The starting design was a 63-residue minibinder with three helices, modelled against the HTH-type transcriptional regulator RcdA from Actinomycetes.

Target sequence: MASPRTAGTRRYDPDRSDRIIAAALRVVDESGVDGLTFRAVARMADVPLGSITYHFSGKAGLLHAVVRAARERSRDHSTSFLAEAVAEHGLASGVARLVEELTVRQHRQLVMEHELYLLALRDAALRDESRQWSTDFVDLLAHHTDPLTASTLGYLFDGACMQAAVFDTMVFAADIEPEIRRILAADSTR

Starting binder: MKESKLMDLFRIVFKKFPGVSSAKEIAFIDEFFEYLEETGLDLEDPEEMMALQEEKLREFLRQ

Predicted structure:
């Protein structure tokens, strides 16, 4: 019969790591960053606490993984939504519908994402991740228009979403679409 | 009726209830979509849909 494994042998399980990160995202969605603890995540993921401590070195490591996961979830959702919205409604209306989707239908997630994004203000270890978050959206827009227009719309988008998150308000598509069309029209005159 | 049209109608309806916080309006939108899923209602007339939205909003605000 084979010998038992020796002490110190550990098995890294990427699938379990992904499930733990998904659970940590849910903890942050429900309770904010202050609620992010290994014990809360273990309960949410239905795994032993030791599984969390094995996969992550302290809360800082877990937090970094959560920020990255939130960014990737946001990017994937926005990419899919915008592609469909532009195909159905055109570029101006499609971008306006994405703002409405994020500020109304995904409002709670939008607030949490801004909480995570702005951690970079005080935590230099998170700065590269937040920088990538900003460039993800501009890059997404650049699939649908030229880089200068994408950058300009990115600033409008950032401003609209930040205000909705901070002031707990909504941005309906009909309210922002005229501003988007004005930006698009100004580029065409150049 | 498409979701994008429903969102346009919510915008119009909320202007009739100017004292409602955005947090309550957001919660109501989610509950209204759940209501449509549970009942299977599919109204095509915007005036009928807005009337339903207004009725349900008043019920929501009384809780």
């Amino acid at each position: 019969m084979a010998s038992p494994r020796t002490a110190g042998t550990r098995r890294y399980d990427p699938d379990r790591s992904d499930r733990i990160i998904a659970a940590a995202l849910r903890v942050v969605d429900e309770s904010g960053v202050d609620g992010l603890t290994f014990r809360a995540v273990a309960r949410m993921a239905d795994v032993p606490l030791g599984s969390i401590t094995y996969h992550f070195s302290g809360k800082a490591g877990l937090l970094h993984a959560v920020v990255r996961a939130a960014r990737e979830r946001s990017r994937d959702h926005s990419t899919s939504f915008l592609a469909e919205a532009v195909a159905e409604h055109g570029l101006a209306s499609g971008v306006a519908r994405l703002v409405e989707e994020l500020t109304v239908r995904q409002h709670r997630q939008l607030v949490m994402e801004h909480e995570l994004y702005l951690l970079a203000l005080r935590d230099a270890a998170l700065r590269d991740e937040s920088r990538q978050w900003s460039t993800d959206f501009v890059d997404l827009l650049a699939h649908h228009t030229d880089p200068l227009t994408a950058s300009t719309l990115g600033y409008l988008f950032d401003g609209a979403c930040m205000q909705a998150a901070v002031f707990d308000t909504m941005v309906f598509a009909a309210d922002i679409e005229p501003e988007i069309r004005r930006i698009l029209a100004a580029d065409s005159t150049r | 009726m498409k979701e994008s049209k429903l969102m346009d109608l919510f915008r119009i309806v909320f202007k009739k209830f100017p004292g409602v916080s955005s947090a309550k309006e957001i919660a109501f939108i989610d509950e209204f979509f759940e209501y449509l899923e549970e009942t299977g209602l599919d109204l095509e007339d915007p005036e009928e849909m807005m009337a339903l939205q207004e009725e349900k909003l008043r019920e929501f605000l009384r809780q």

The binder met its target through its first two helices. On helix 1, M7, R11 and F14 gathered around the target's F172, while D8 and R11 formed salt bridges with the target's R97 and D175. From helix 2, E25 and I26 rested on the target's M170, and D30 and F33 engaged the target's R105. All structures here were computed, as was every verdict on whether a mutation strengthened, weakened or preserved binding; nothing was measured.

The first step, K2S, ranked worse than the starting design. The binder's lysine had reached from a loop to form a salt bridge with the target's E88. Serine is too short and lacks the charge to do that, which may explain the drop, although the variant could not be placed reliably on the target.

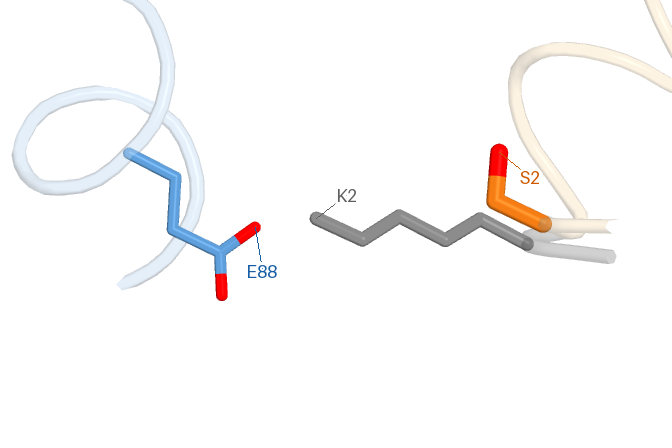
K2S beside the target's E88, with the old side chain in gray, the new one in orange and target residues in blue. These views use one predicted model apiece and draw its polar contacts as dashes; the discussion ignores those that don't recur across predictions.

I26E ranked far lower than the start. The isoleucine had nestled against the target's H107 and M170, and with glutamate the predicted binding mode became uncertain. A carboxylate is costly to take out of water, so it was probably a poor match for this partly greasy spot.

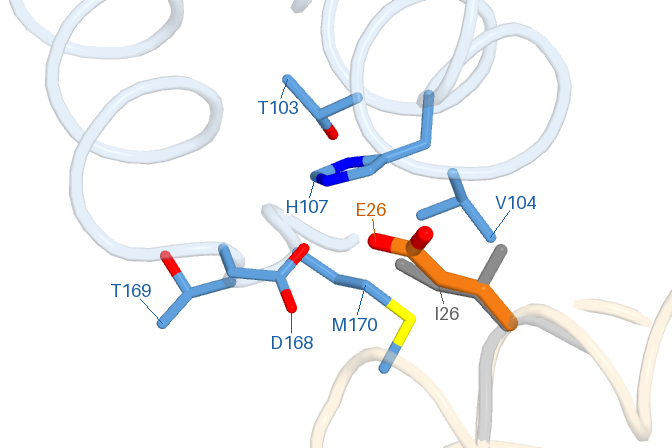
I26E laid onto the earlier design's pose, with the target's T103, V104, H107, D168, T169 and M170.

M7R also underperformed badly in silico. The methionine had lain against the target's E100, V104 and F172, and no trustworthy complex emerged with arginine. Despite the nearby acid, a bulky positive group likely clashed with the nonpolar character of the valine and phenylalanine.

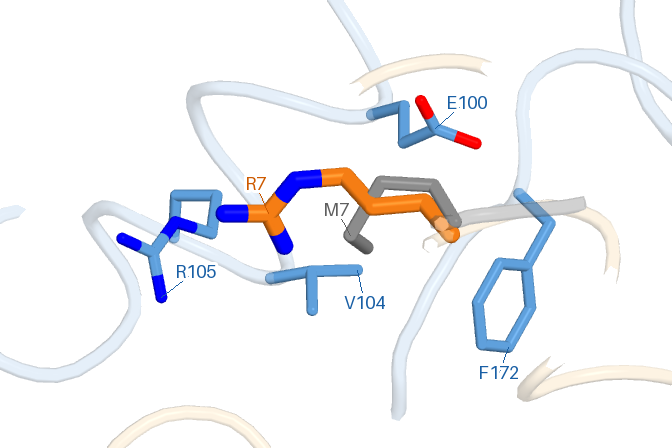
M7R superimposed on the earlier design's pose, among the target's E100, V104, R105 and F172.

With R11H, the ranking stayed about level, and the starting design was kept. Arginine had stretched along the target's F172, A174 and D175, forming a salt bridge with the aspartate. Histidine lost the A174 contact but still touched F172 and hydrogen-bonded to D175, which apparently sufficed in this background.

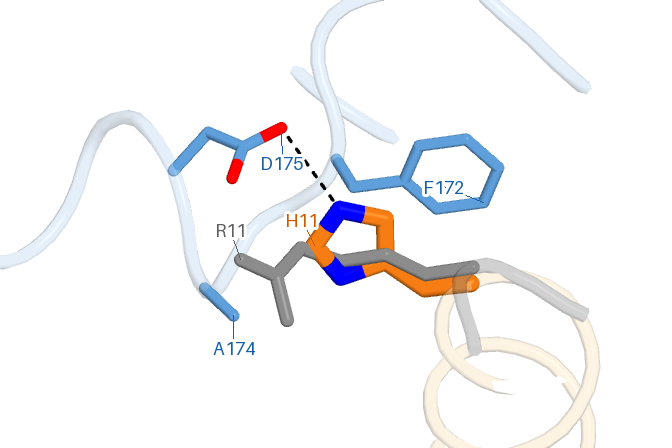
R11H with the target's F172, A174 and D175.

A23G was expected to hurt binding. The alanine had only grazed the target's D168, so lost contact explains little, and the variant's position on the target was uncertain. Glycine favors helices much less than alanine does and may have loosened helix 2.

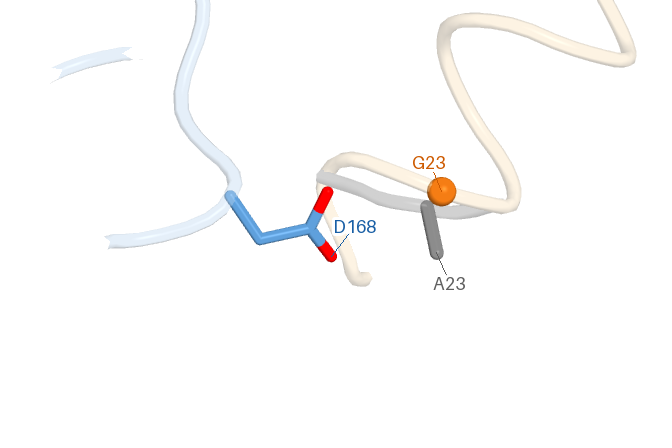
A23G near the target's D168.

I29Y ranked far worse than the start. The isoleucine had made only glancing contact with the target's V104, R105 and M170, which might look like a gap to fill. Yet the tyrosine variant had no convincing docked arrangement, suggesting that there was too little room for an aromatic ring.

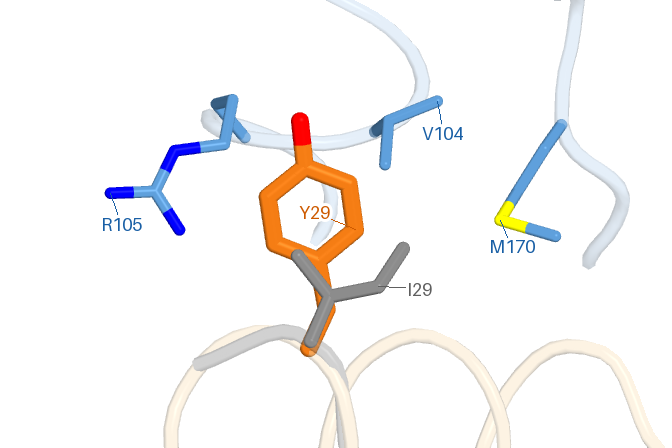
I29Y overlaid on the earlier design's pose, with the target's V104, R105 and M170.

E25K outperformed the starting design in silico and became the best design so far. Both glutamate and lysine leaned on the target's M170, so the contacts do not explain the gain. One possibility is that a positive charge sat more comfortably near the target loop that carries the acidic D168, though no new salt bridge appeared.

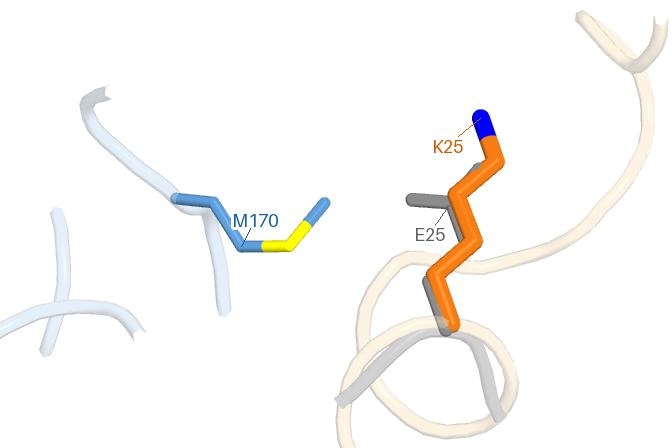
E25K against the target's M170.

R11N, made on the E25K design, ranked lower than its parent. Asparagine still touched the target's F172 and hydrogen-bonded to D175, but the salt bridge and the packing along A174 and D175 were gone. The short side chain probably covered too little of this surface. Elsewhere, the binder's E3 no longer sat close to the like-charged E101 of the target, but any relief was not enough to compensate.

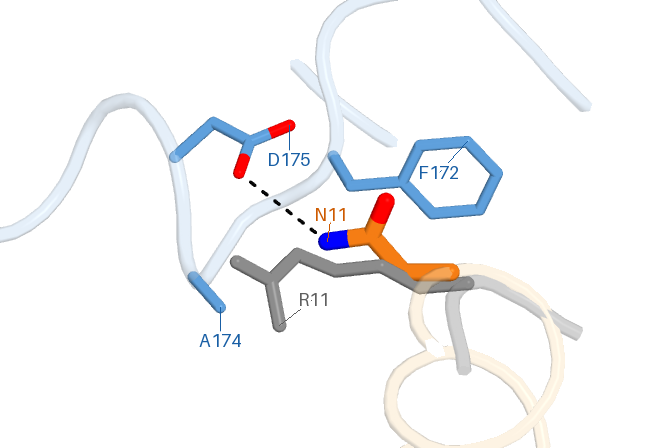
R11N facing the target's F172, A174 and D175.

S22N was expected to help, and it joined E25K in the best design so far. The serine had hydrogen-bonded to the backbone of the target's D168. Asparagine preserved that bond while also settling against D168 and M170, so its slightly larger side chain seems to have added contact without sacrificing the polar anchor.

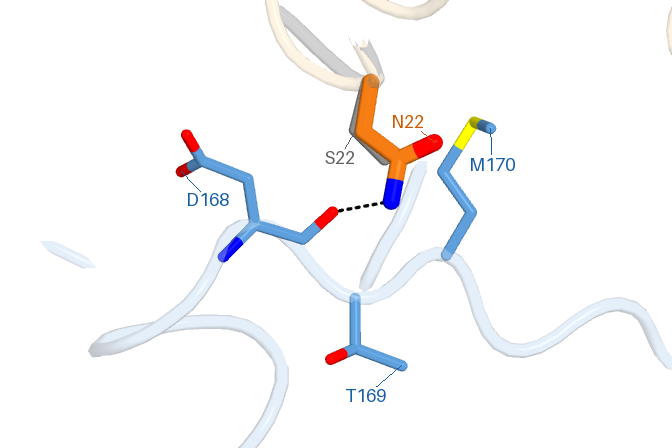
S22N alongside the target's D168, T169 and M170.

F14L ranked about the same as the E25K/S22N design and was not adopted. Phenylalanine had pressed against the target's M170 and F172, whereas leucine merely brushed F172. That so much contact could go with no clear cost suggests that the ring was not essential here.

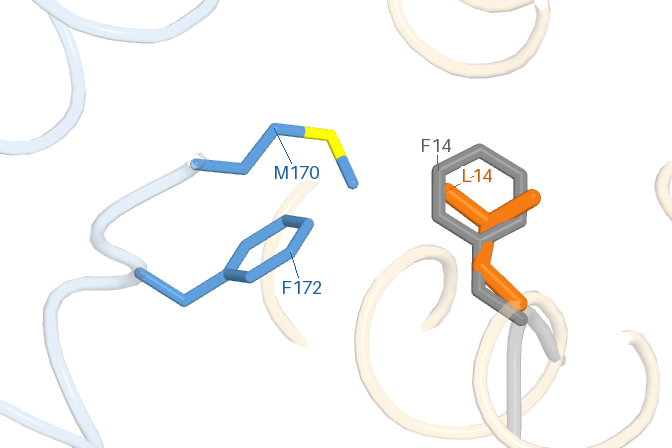
F14L with the target's M170 and F172.

R11K ranked far worse than the best design so far. Lysine retained the salt bridge to the target's D175 and the contact with F172, but no longer packed along A174 and D175. Positive charge alone was evidently not enough, and arginine's broad, flat guanidinium group may fit this surface better. The contacts do not explain why lysine fared so much worse than histidine or asparagine had.

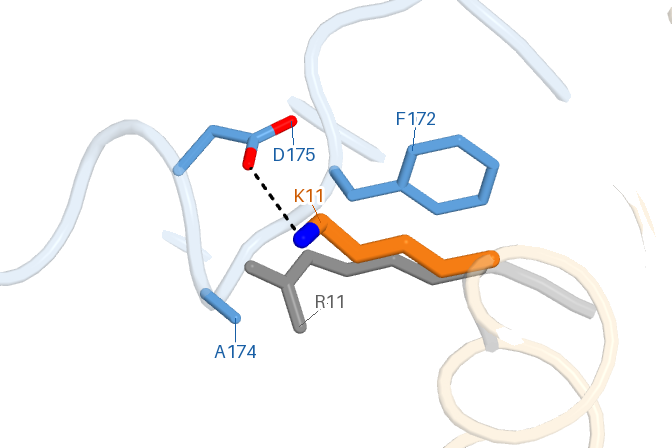
R11K next to the target's F172, A174 and D175.

I29V ranked higher than the E25K/S22N design and was carried forward. Where isoleucine had by now only skimmed the target's V104 and R105, the smaller valine sat properly against V104. The binder's F10 also gained contact with the target's F172, and its I26 with the target's D168. Removing a little bulk may have let the surfaces seat more closely, which would also fit the result with tyrosine.

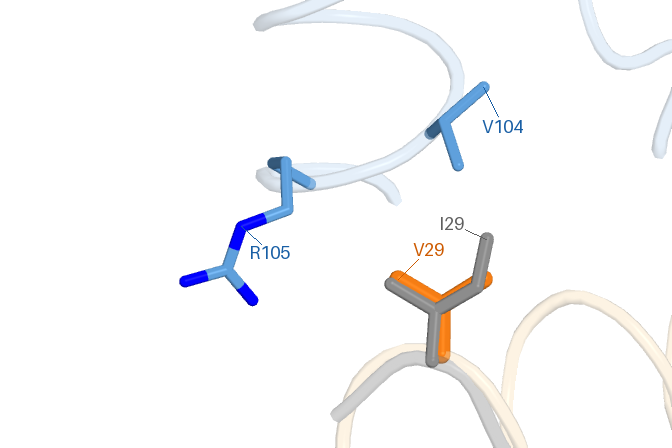
I29V near the target's V104 and R105.

R11H, tried again with E25K/S22N/I29V in place, underperformed that design in silico. As before, histidine kept the contact with the target's F172, exchanged the D175 salt bridge for a hydrogen bond and lost A174. The same local changes had been tolerated in the starting design, so they do not account for the different result. Perhaps arginine's reach mattered more once the surrounding fit had changed.

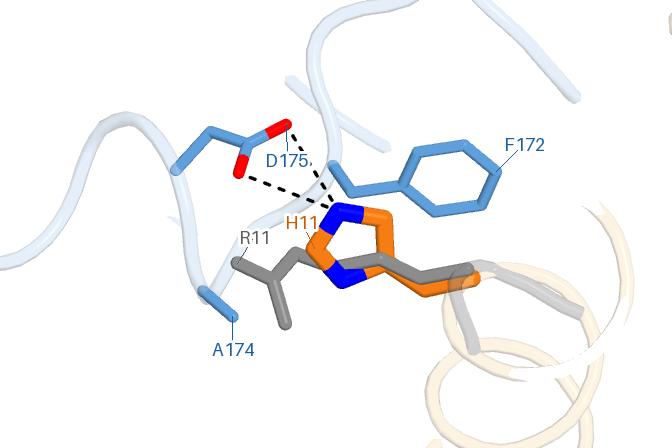
R11H in the updated binder, with the target's F172, A174 and D175.

E47D left the ranking essentially unchanged and was not kept. The position lay on the binder's helix 3, where neither glutamate nor aspartate made lasting contact with the target. Shortening an acidic side chain there presumably had little bearing on the interface.

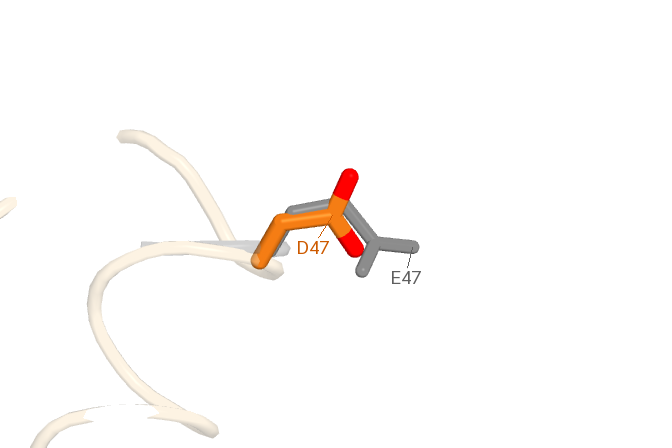
E47D, with no target residue close enough to be drawn.

M50A likewise ranked on a par with the best design so far, which stayed as it was. Neither residue at this helix 3 position engaged the target steadily. The binder's M7 did lose its contact with the target's F172, but with no evident penalty.

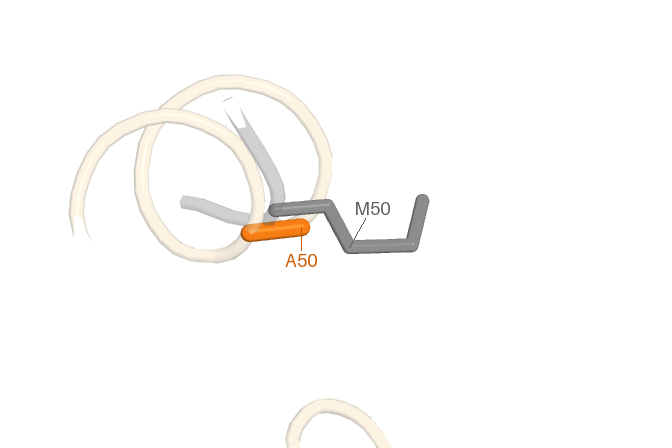
M50A, with no target residue near enough to show.

R62A was expected neither to help nor to hurt, and was also left out. Near the end of helix 3, the arginine had no persistent partner on the target, and neither did alanine, so its charge probably contributed little to recognition.

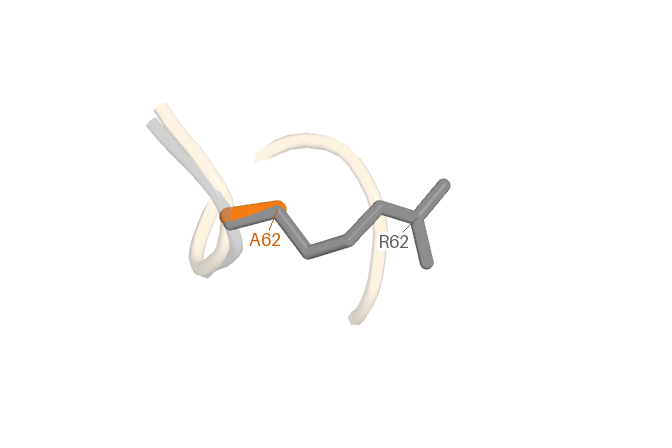
R62A, with no target residue within drawing range.

The best design overall was S22N/E25K/I29V, with all three mutations on helix 2. It ranked far better than the start, and its interface was predicted with confidence.

Final binder: MKESKLMDLFRIVFKKFPGVSNAKKIAFVDEFFEYLEETGLDLEDPEEMMALQEEKLREFLRQ

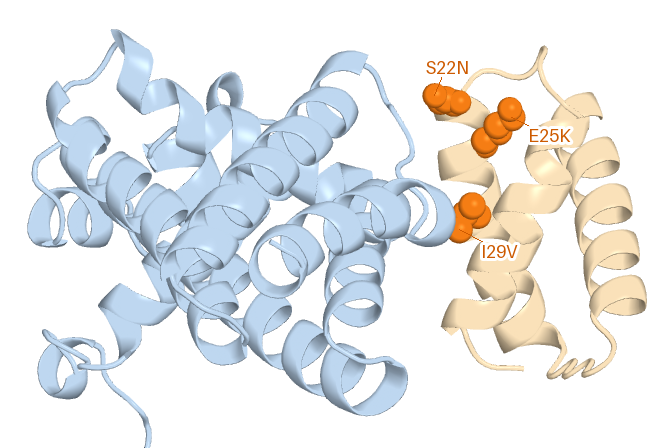
The whole final complex, with the target in pale blue, the binder in pale orange and side chains that differ from the start as orange spheres.

For this target, the predictions favor a snug nonpolar center with charged partners around it. At the center, the binder's M7 should cover the target's V104 and F172, and its I26 should cover the target's H107 and M170; the charged replacements tried at these positions were strongly disfavored. Binder position 29 is best served by a small branched residue against the target's V104, and tyrosine should be avoided there. Position 14 is more forgiving, accepting leucine as well as phenylalanine.

Along the target's D168–M170 loop, the predictions favor asparagine at binder position 22 for its backbone hydrogen bond and added packing, alanine over glycine at 23, and lysine over glutamate at 25. Arginine is the preferred choice at binder position 11, where it spans the target's F172, A174 and D175 and even lysine is a poor substitute. The binder's K2 is worth keeping opposite the target's E88. The final model also retains salt bridges from the binder's D8 to the target's R97, and from its E3 and D30 to the target's R105, though these positions were never varied. The helix 3 positions tested made little difference, so predicted binding rests mainly on how the first two helices fit.